# A nanobody against an antibiotic biosynthesis monooxygenase

The target is an antibiotic biosynthesis monooxygenase from Gammaproteobacteria. Its binding site spans a helical face, a loop and neighboring strands.

Target sequence: MAIGIIARLKIKEGMNEEFEGIFLKLQAAVAEKEPGNNFYALHKSADDPQTYVVLEQYSDEDALKAHGGSDHFRSLGREMGKCMDGGPQLEQMQAV

Starting nanobody: EVQLVESGGGLVQAGDSLRLSCTASGRIISVLDTAWFRQAPGKEREFVSVISNDGGSTDYADSVRGRFSISADSAKNTVYLQMNSLKPEDTAVYYCAVTWVDSEGSDYDDWQISHWGQGTQVTVSS

Folding the sequences together gives this model.
Amino acid sequence: MAIGIIARLKIKEGMNEEFEGIFLKLQAAVAEKEPGNNFYALHKSADDPQTYVVLEQYSDEDALKAHGGSDHFRSLGREMGKCMDGGPQLEQMQAV
Amino acid sequence: EVQLVESGGGLVQAGDSLRLSCTASGRIISVLDTAWFRQAPGKEREFVSVISNDGGSTDYADSVRGRFSISADSAKNTVYLQMNSLKPEDTAVYYCAVTWVDSEGSDYDDWQISHWGQGTQVTVSS
Repeated sequence: MAIGIIARLKIKEGMNEEFEGIFLKLQAAVAEKEPGNNFYALHKSADDPQTYVVLEQYSDEDALKAHGGSDHFRSLGREMGKCMDGGPQLEQMQAV
Repeated sequence: EVQLVESGGGLVQAGDSLRLSCTASGRIISVLDTAWFRQAPGKEREFVSVISNDGGSTDYADSVRGRFSISADSAKNTVYLQMNSLKPEDTAVYYCAVTWVDSEGSDYDDWQISHWGQGTQVTVSS
């Protein structure tokens, strides 16, 4: 059963370009190394330039766990974390 | 939206036990770890314990290892922290938190924590 994730992120003022650059590296690594990821896409809020949403989908719970535990996610996530204003707001849902 | 509510705090004597509960309302992300942190007045918040979402992996800060035990009841969306042999230095506000990636030990960055509870006071008198 596929699993959808919405991750809403707030980015520190002045760090948008750096964050987007790091995310592109992470997105490429996910596409290369995570066969269980169906999509992993960054969107910028139309209303708030410091708000982004990542839309994600994984084929199952093992794929989602593999994402969270991966070396590429932990490494690039630490770089992204320096750009973030706090942790993400997350919502998990089940694909229909 | 996920909301975490801690309960079970109180005033106890050194050597006593308490059991804290952290109950999640709303949709729980099945791969999140649940952790306990504590903050004494004027100090930084510090890691206490963590349990994986499947209950199979736990870890503890050295200061509480052997005295505290973390467990989960997934049917109730509740994580427990059993605190035995309490000491005055355990006095703090205890917070539960959920992480959205696997973590081991006390190596948590802010970005790994997606939700914090409001906290419950534990006071241990000598």

All structures here are computed, and each outcome is a predicted shift in binding rather than a measurement. Numbering is sequential along each chain, not by antibody convention. Each design makes substitutions in the template, the best nanobody so far.

## The three CDR loops

How does a design with I29→V in CDR1 and N53→F in CDR2 fare?

Result: A predicted gain, making this the template. V29 gives up isoleucine's contacts with target L90, E91 and Q92, while F53 reaches target K65, where asparagine had no steady partner. A ring against lysine's hydrocarbon stem may help, but neither substitution is tested alone.

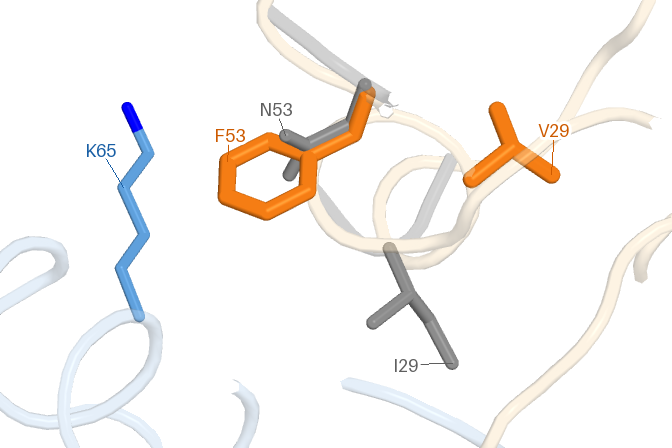
I29→V and N53→F near target K65, with old side chains gray, new ones orange and target residues blue. Each close-up shows one of several predicted models, with close polar atoms joined by dashes; the description keeps to bonds found in a majority of the models.

What does W111→G do in CDR3?

Result: Predicted binding hardly changes, and the template stays. Tryptophan rests on target R78 and G81, whereas glycine only grazes G81 and the adjoining loop. Binder W100 picks up target M80, perhaps compensating.

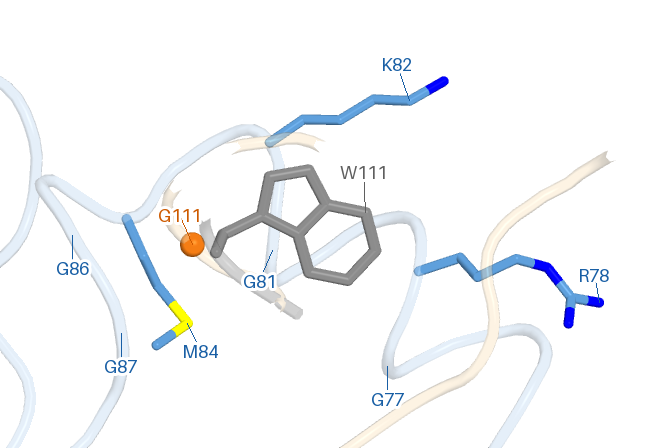
W111→G beside target R78, G81 and M84.

What follows from F53→D with W100→M?

Result: The pair brings a predicted loss and is dropped. In the template, F53 meets target K65, and W100 lies against target F73, G77, M84 and P88. Removing both rings plausibly costs nonpolar contact, but the new pose is too uncertain to interpret.

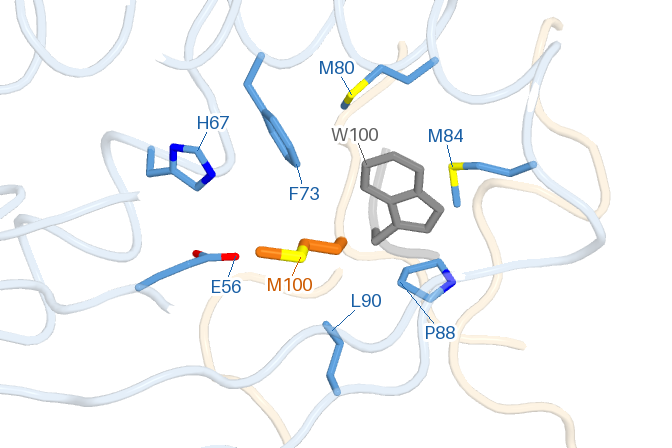
W100→M among target F73, M84 and P88.

Does reversing a CDR1 charge with R27→E matter?

Result: The prediction is about level, so R27 stays. Arginine only brushes target Q92, and glutamate brushes Q92 and M93, suggesting a peripheral position where charge matters little.

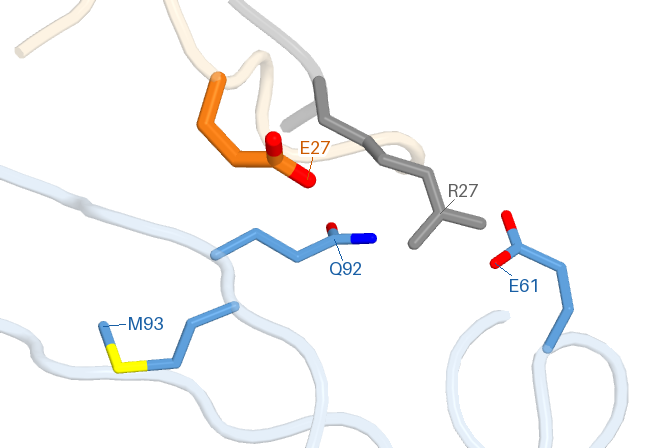
R27→E near target E61, Q92 and M93.

How does CDR3 respond to W100→K and W111→S?

Result: With a predicted loss, so neither is kept. K100 forms a salt bridge with target E56 and contacts F73 and L90, but leaves G77, M84 and P88. S111 trades target R78 and G81 for a backbone hydrogen bond with G87. The new polar bonds apparently cannot replace the rings.

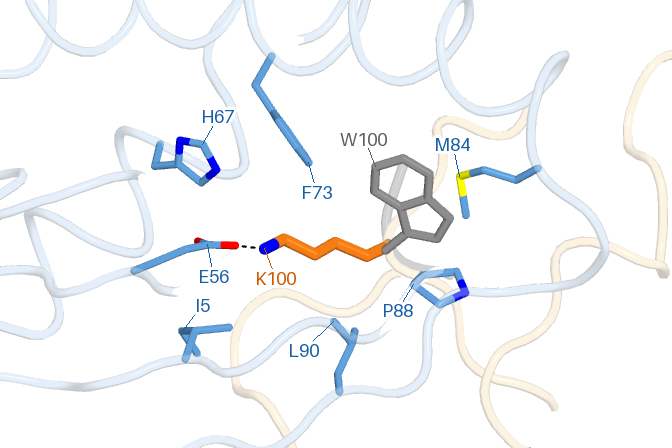
W100→K with target E56, F73 and L90.

What is the effect of V31→T in CDR1?

Result: This design earns a predicted gain and becomes the template. Both residues sit against target L64 and K65. Threonine adds a hydroxyl at similar size, but the unchanged contacts do not explain the gain.

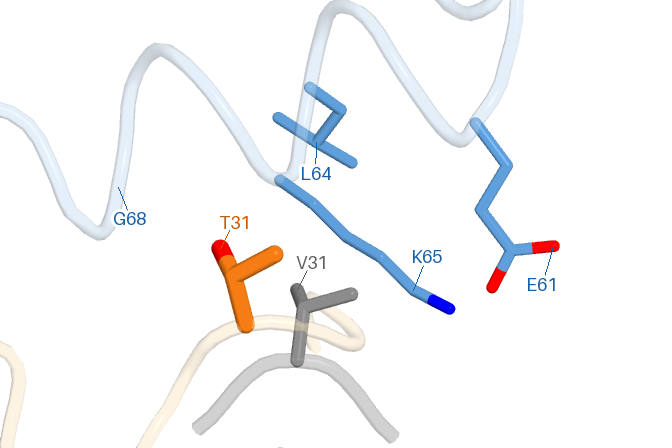
V31→T beside target L64 and K65.

## CDR3 and the target loop

What happens with V101→Q and W111→Q together?

Result: A large predicted loss leaves the template in place. Q101 keeps valine's contact with target R78, while Q111 exchanges target R78 and G81 for a backbone hydrogen bond with G87. Binder R27 and S114 also lose contacts, hinting at a wider shift.

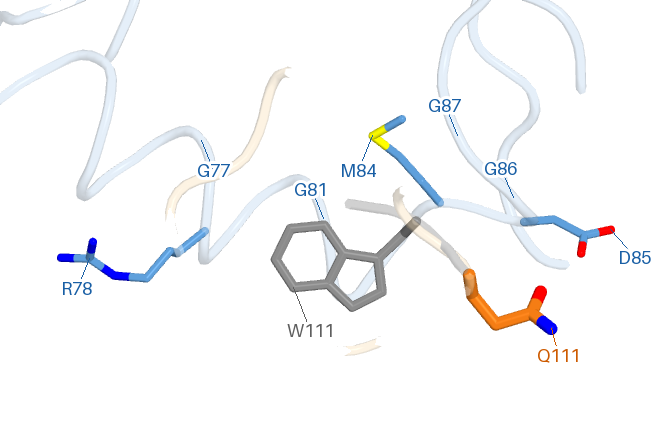
W111→Q near target R78, G81 and G87.

How do I113→V and S114→R fare?

Result: The predicted loss is large, and both are discarded. I113 skims target G87 and P88, and S114 fits against target P88 and L90. Arginine may be too bulky and polar for that patch, though no reliable pose supports this.

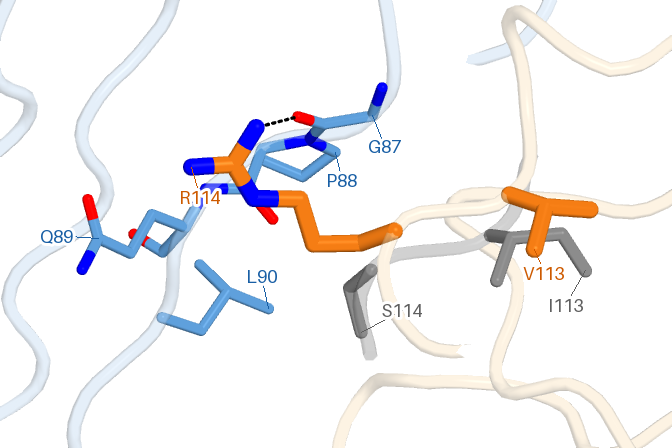
I113→V and S114→R by target G87, P88 and L90.

What comes of D110→G with I113→N?

Result: The design suffers a large predicted loss and is set aside. G110 lacks aspartate's backbone hydrogen bond with target G87, which N113 only grazes. Binder S114 also leaves target P88 and L90. Glycine's flexibility or the removal of a hydrophobic side chain could unsettle CDR3.

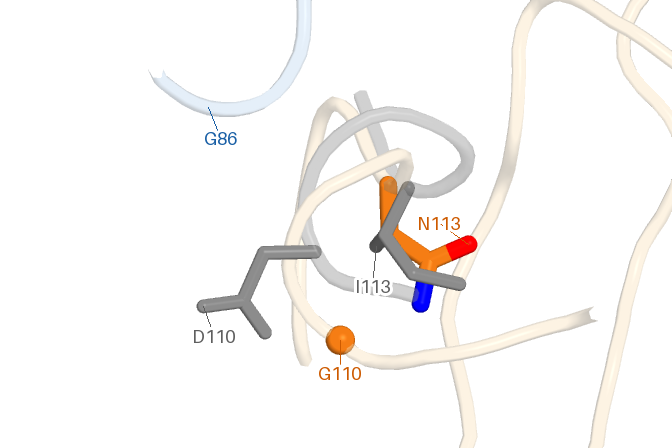
D110→G and I113→N near target G86.

## Across the target helices and strands

What do S52→R in CDR2 and S114→T in CDR3 do together?

Result: They give a predicted gain and enter the template. Unlike serine, R52 reaches the target, hydrogen-bonding to the G69 backbone and lying against R74 despite their like charges. A new salt bridge from binder D33 to target R74 may offset that repulsion. T114 keeps target P88 but not L90. This design cannot apportion the credit.

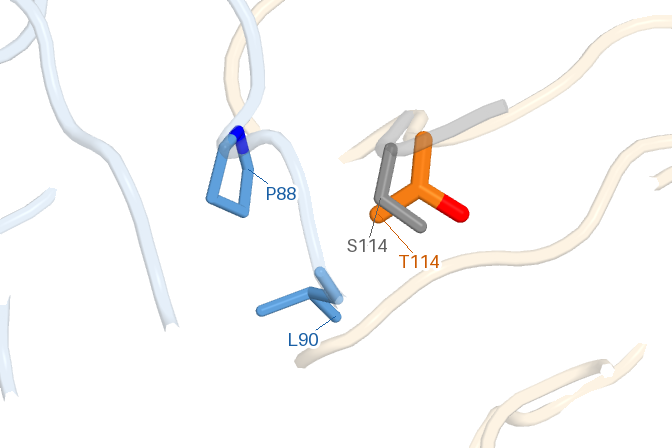
S114→T beside target P88 and L90.

How does F53→Q compare with the template?

Result: It shows a predicted loss, so F53 remains. The ring covers target K65, G68 and G69, whereas glutamine holds only K65, adding a hydrogen bond to its backbone. Glycines leave the helix backbone exposed, which probably suits a flat ring.

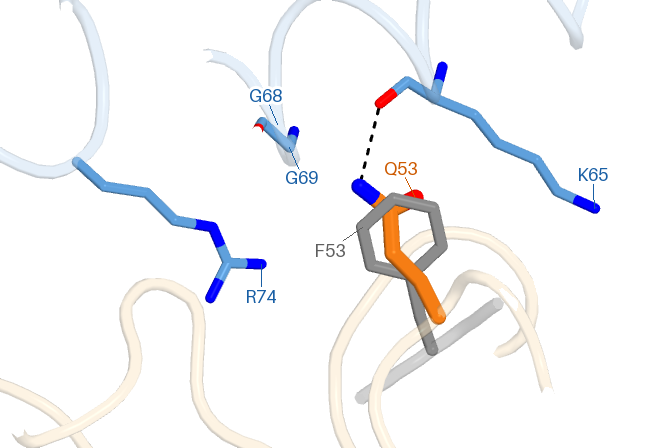
F53→Q against target K65, G68 and G69.

What about I28→L with G56→S?

Result: A predicted gain carries both forward. Position 28 only brushes target Q92 either way, and binder position 56 has no steady partner. Binder V101 shifts from target R74 to F73 and G77, but the cause of the gain is unclear.

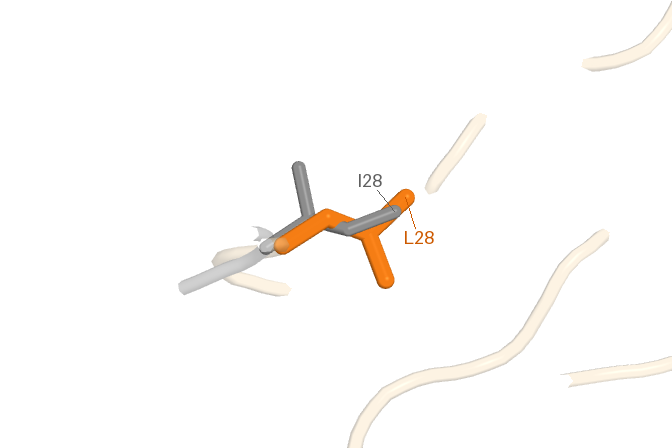
I28→L, with no target residue near enough to draw.

Where do W100→V and W111→S lead?

Result: To a predicted loss, and the template keeps both tryptophans. V100 retains target F73 and P88 but not G77 or M84. S111 leaves target R78 and merely skims G81, G86 and G87. Since glycine alone is tolerated at 111, position 100 is the likelier cause.

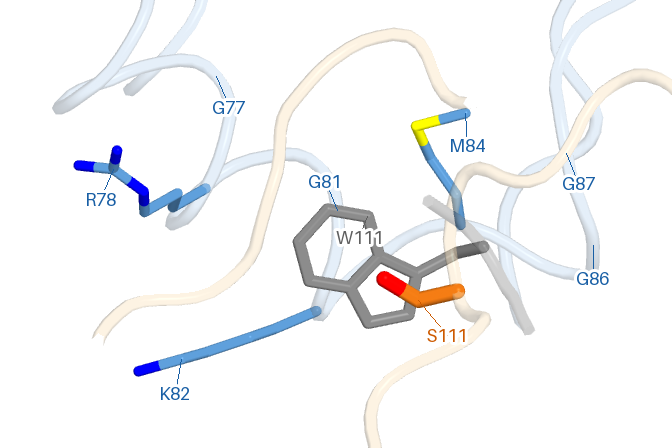
W111→S near target R78, G81 and G86.

How does a design with F53→G and D102→N perform?

Result: It incurs a large predicted loss and is dropped. G53 abandons target K65, G68 and G69. Neutral N102 loses aspartate's salt bridges with target R74 and R78, and binder D33 loses its own with R74. Either substitution could be responsible.

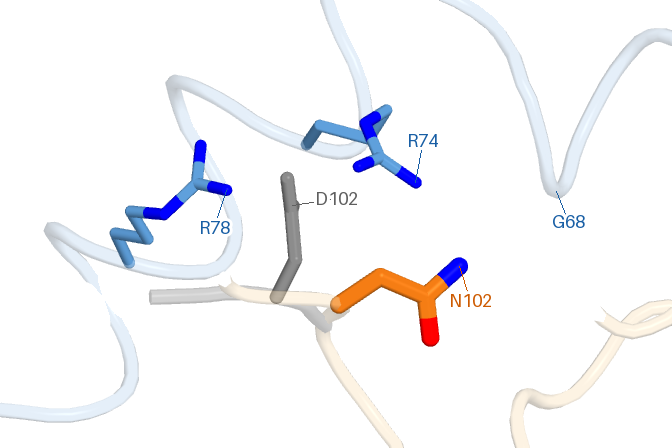
D102→N with target G68, R74 and R78.

## CDR1 and CDR3 contacts

What does T99→V change?

Result: There is a predicted gain, and V99 joins the template. Neither residue steadily contacts the target, so the effect is probably indirect, perhaps through loop shape. Binder L32 gains target L90, and binder R52 and V101 gain target R74, while contacts with target G77 are lost.

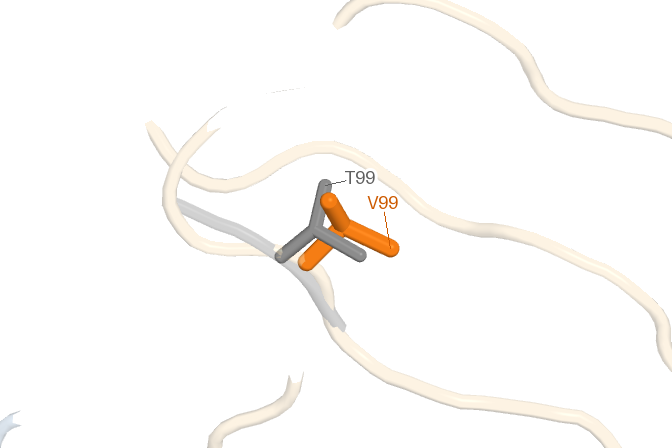
T99→V, with no target residue within drawing range.

Does a longer side chain, V29→M, make a difference?

Result: Essentially none is predicted, and V29 stays. Valine touches target L90 and E91, while methionine touches I5 and L90, apparently an even exchange.

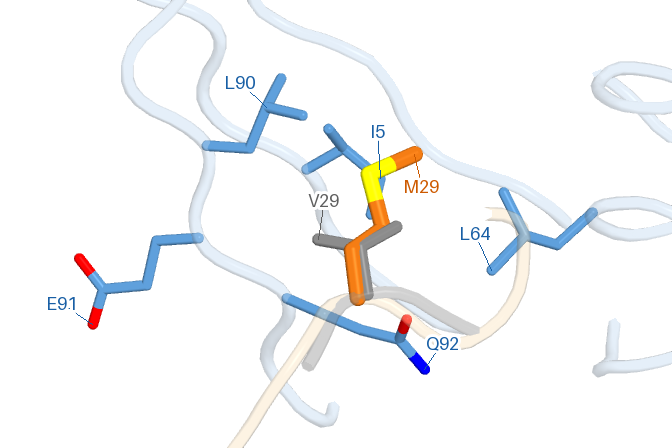
V29→M among target I5, L90 and E91.

What happens when T114→S restores the starting residue?

Result: Reverting causes a predicted loss, so T114 stays. Threonine sits against target P88, whereas serine now only grazes P88 and L90. Threonine's extra methyl group likely improves the fit to the proline ring.

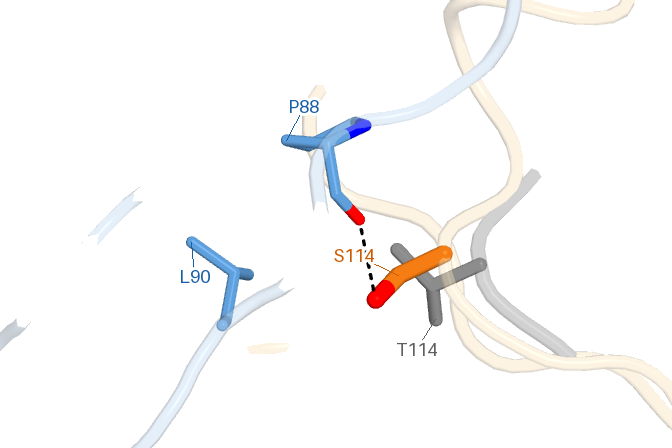
T114→S beside target P88 and L90.

How do D102→P and W111→G fare together?

Result: Predicted binding holds about steady, and the template is unchanged. P102 loses the salt bridges but touches target R74 and keeps the backbone hydrogen bond to R78. G111 surrenders tryptophan's close fit to target R78, G81 and G86, while binder W100 gains target G77 and M80. The charge at 102 thus seems dispensable in this setting.

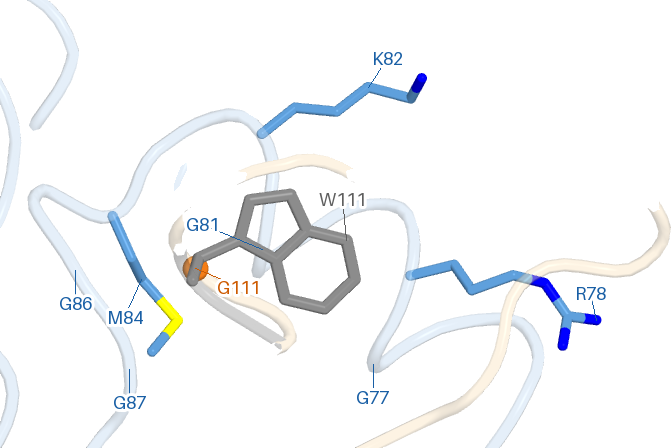
W111→G near target R78, G81 and G86.

## The whole interface

The best design carries I28→L, I29→V, V31→T, S52→R, N53→F, G56→S, T99→V and S114→T. It shows a large predicted gain over the start, with a confidently modelled interface.

Final sequence: EVQLVESGGGLVQAGDSLRLSCTASGRLVSTLDTAWFRQAPGKEREFVSVIRFDGSSTDYADSVRGRFSISADSAKNTVYLQMNSLKPEDTAVYYCAVVWVDSEGSDYDDWQITHWGQGTQVTVSS

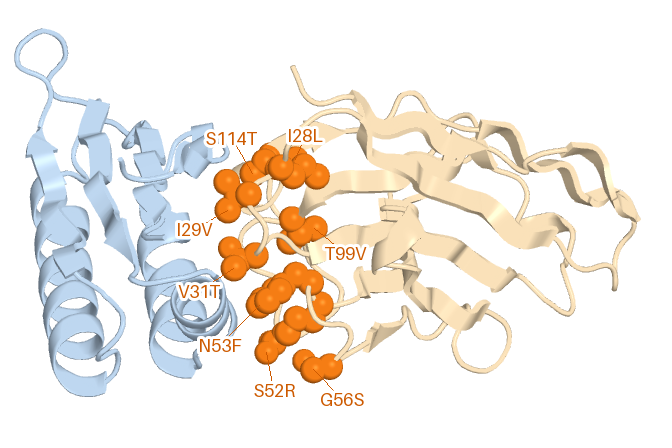
The final complex, with the target pale blue, the binder pale orange and side chains that differ from the start as orange spheres.

The predictions favor aromatic rings at two binder positions: F53 over target K65, G68 and G69, and W100 against target F73, M84 and P88, although W100 is never changed alone. They prefer threonine at 31, beside target L64 and K65, and at 114, beside target P88. Valine is favored at 99 despite having no steady target contact.

Binder D33, D102 and E104 supply acidic partners for the target's R74 and R78 patch, with binder R52 alongside, though proline can serve at 102 when paired with G111. Binder positions 27, 29 and 111 each tolerate the single substitution tried there.

The predictions argue against trading the rings at 53 and 100 for smaller or polar side chains, even when new polar bonds form. They also disfavor paired glutamines at 101 and 111, and the combinations tried at 110, 113 and 114, where CDR3 meets the target loop.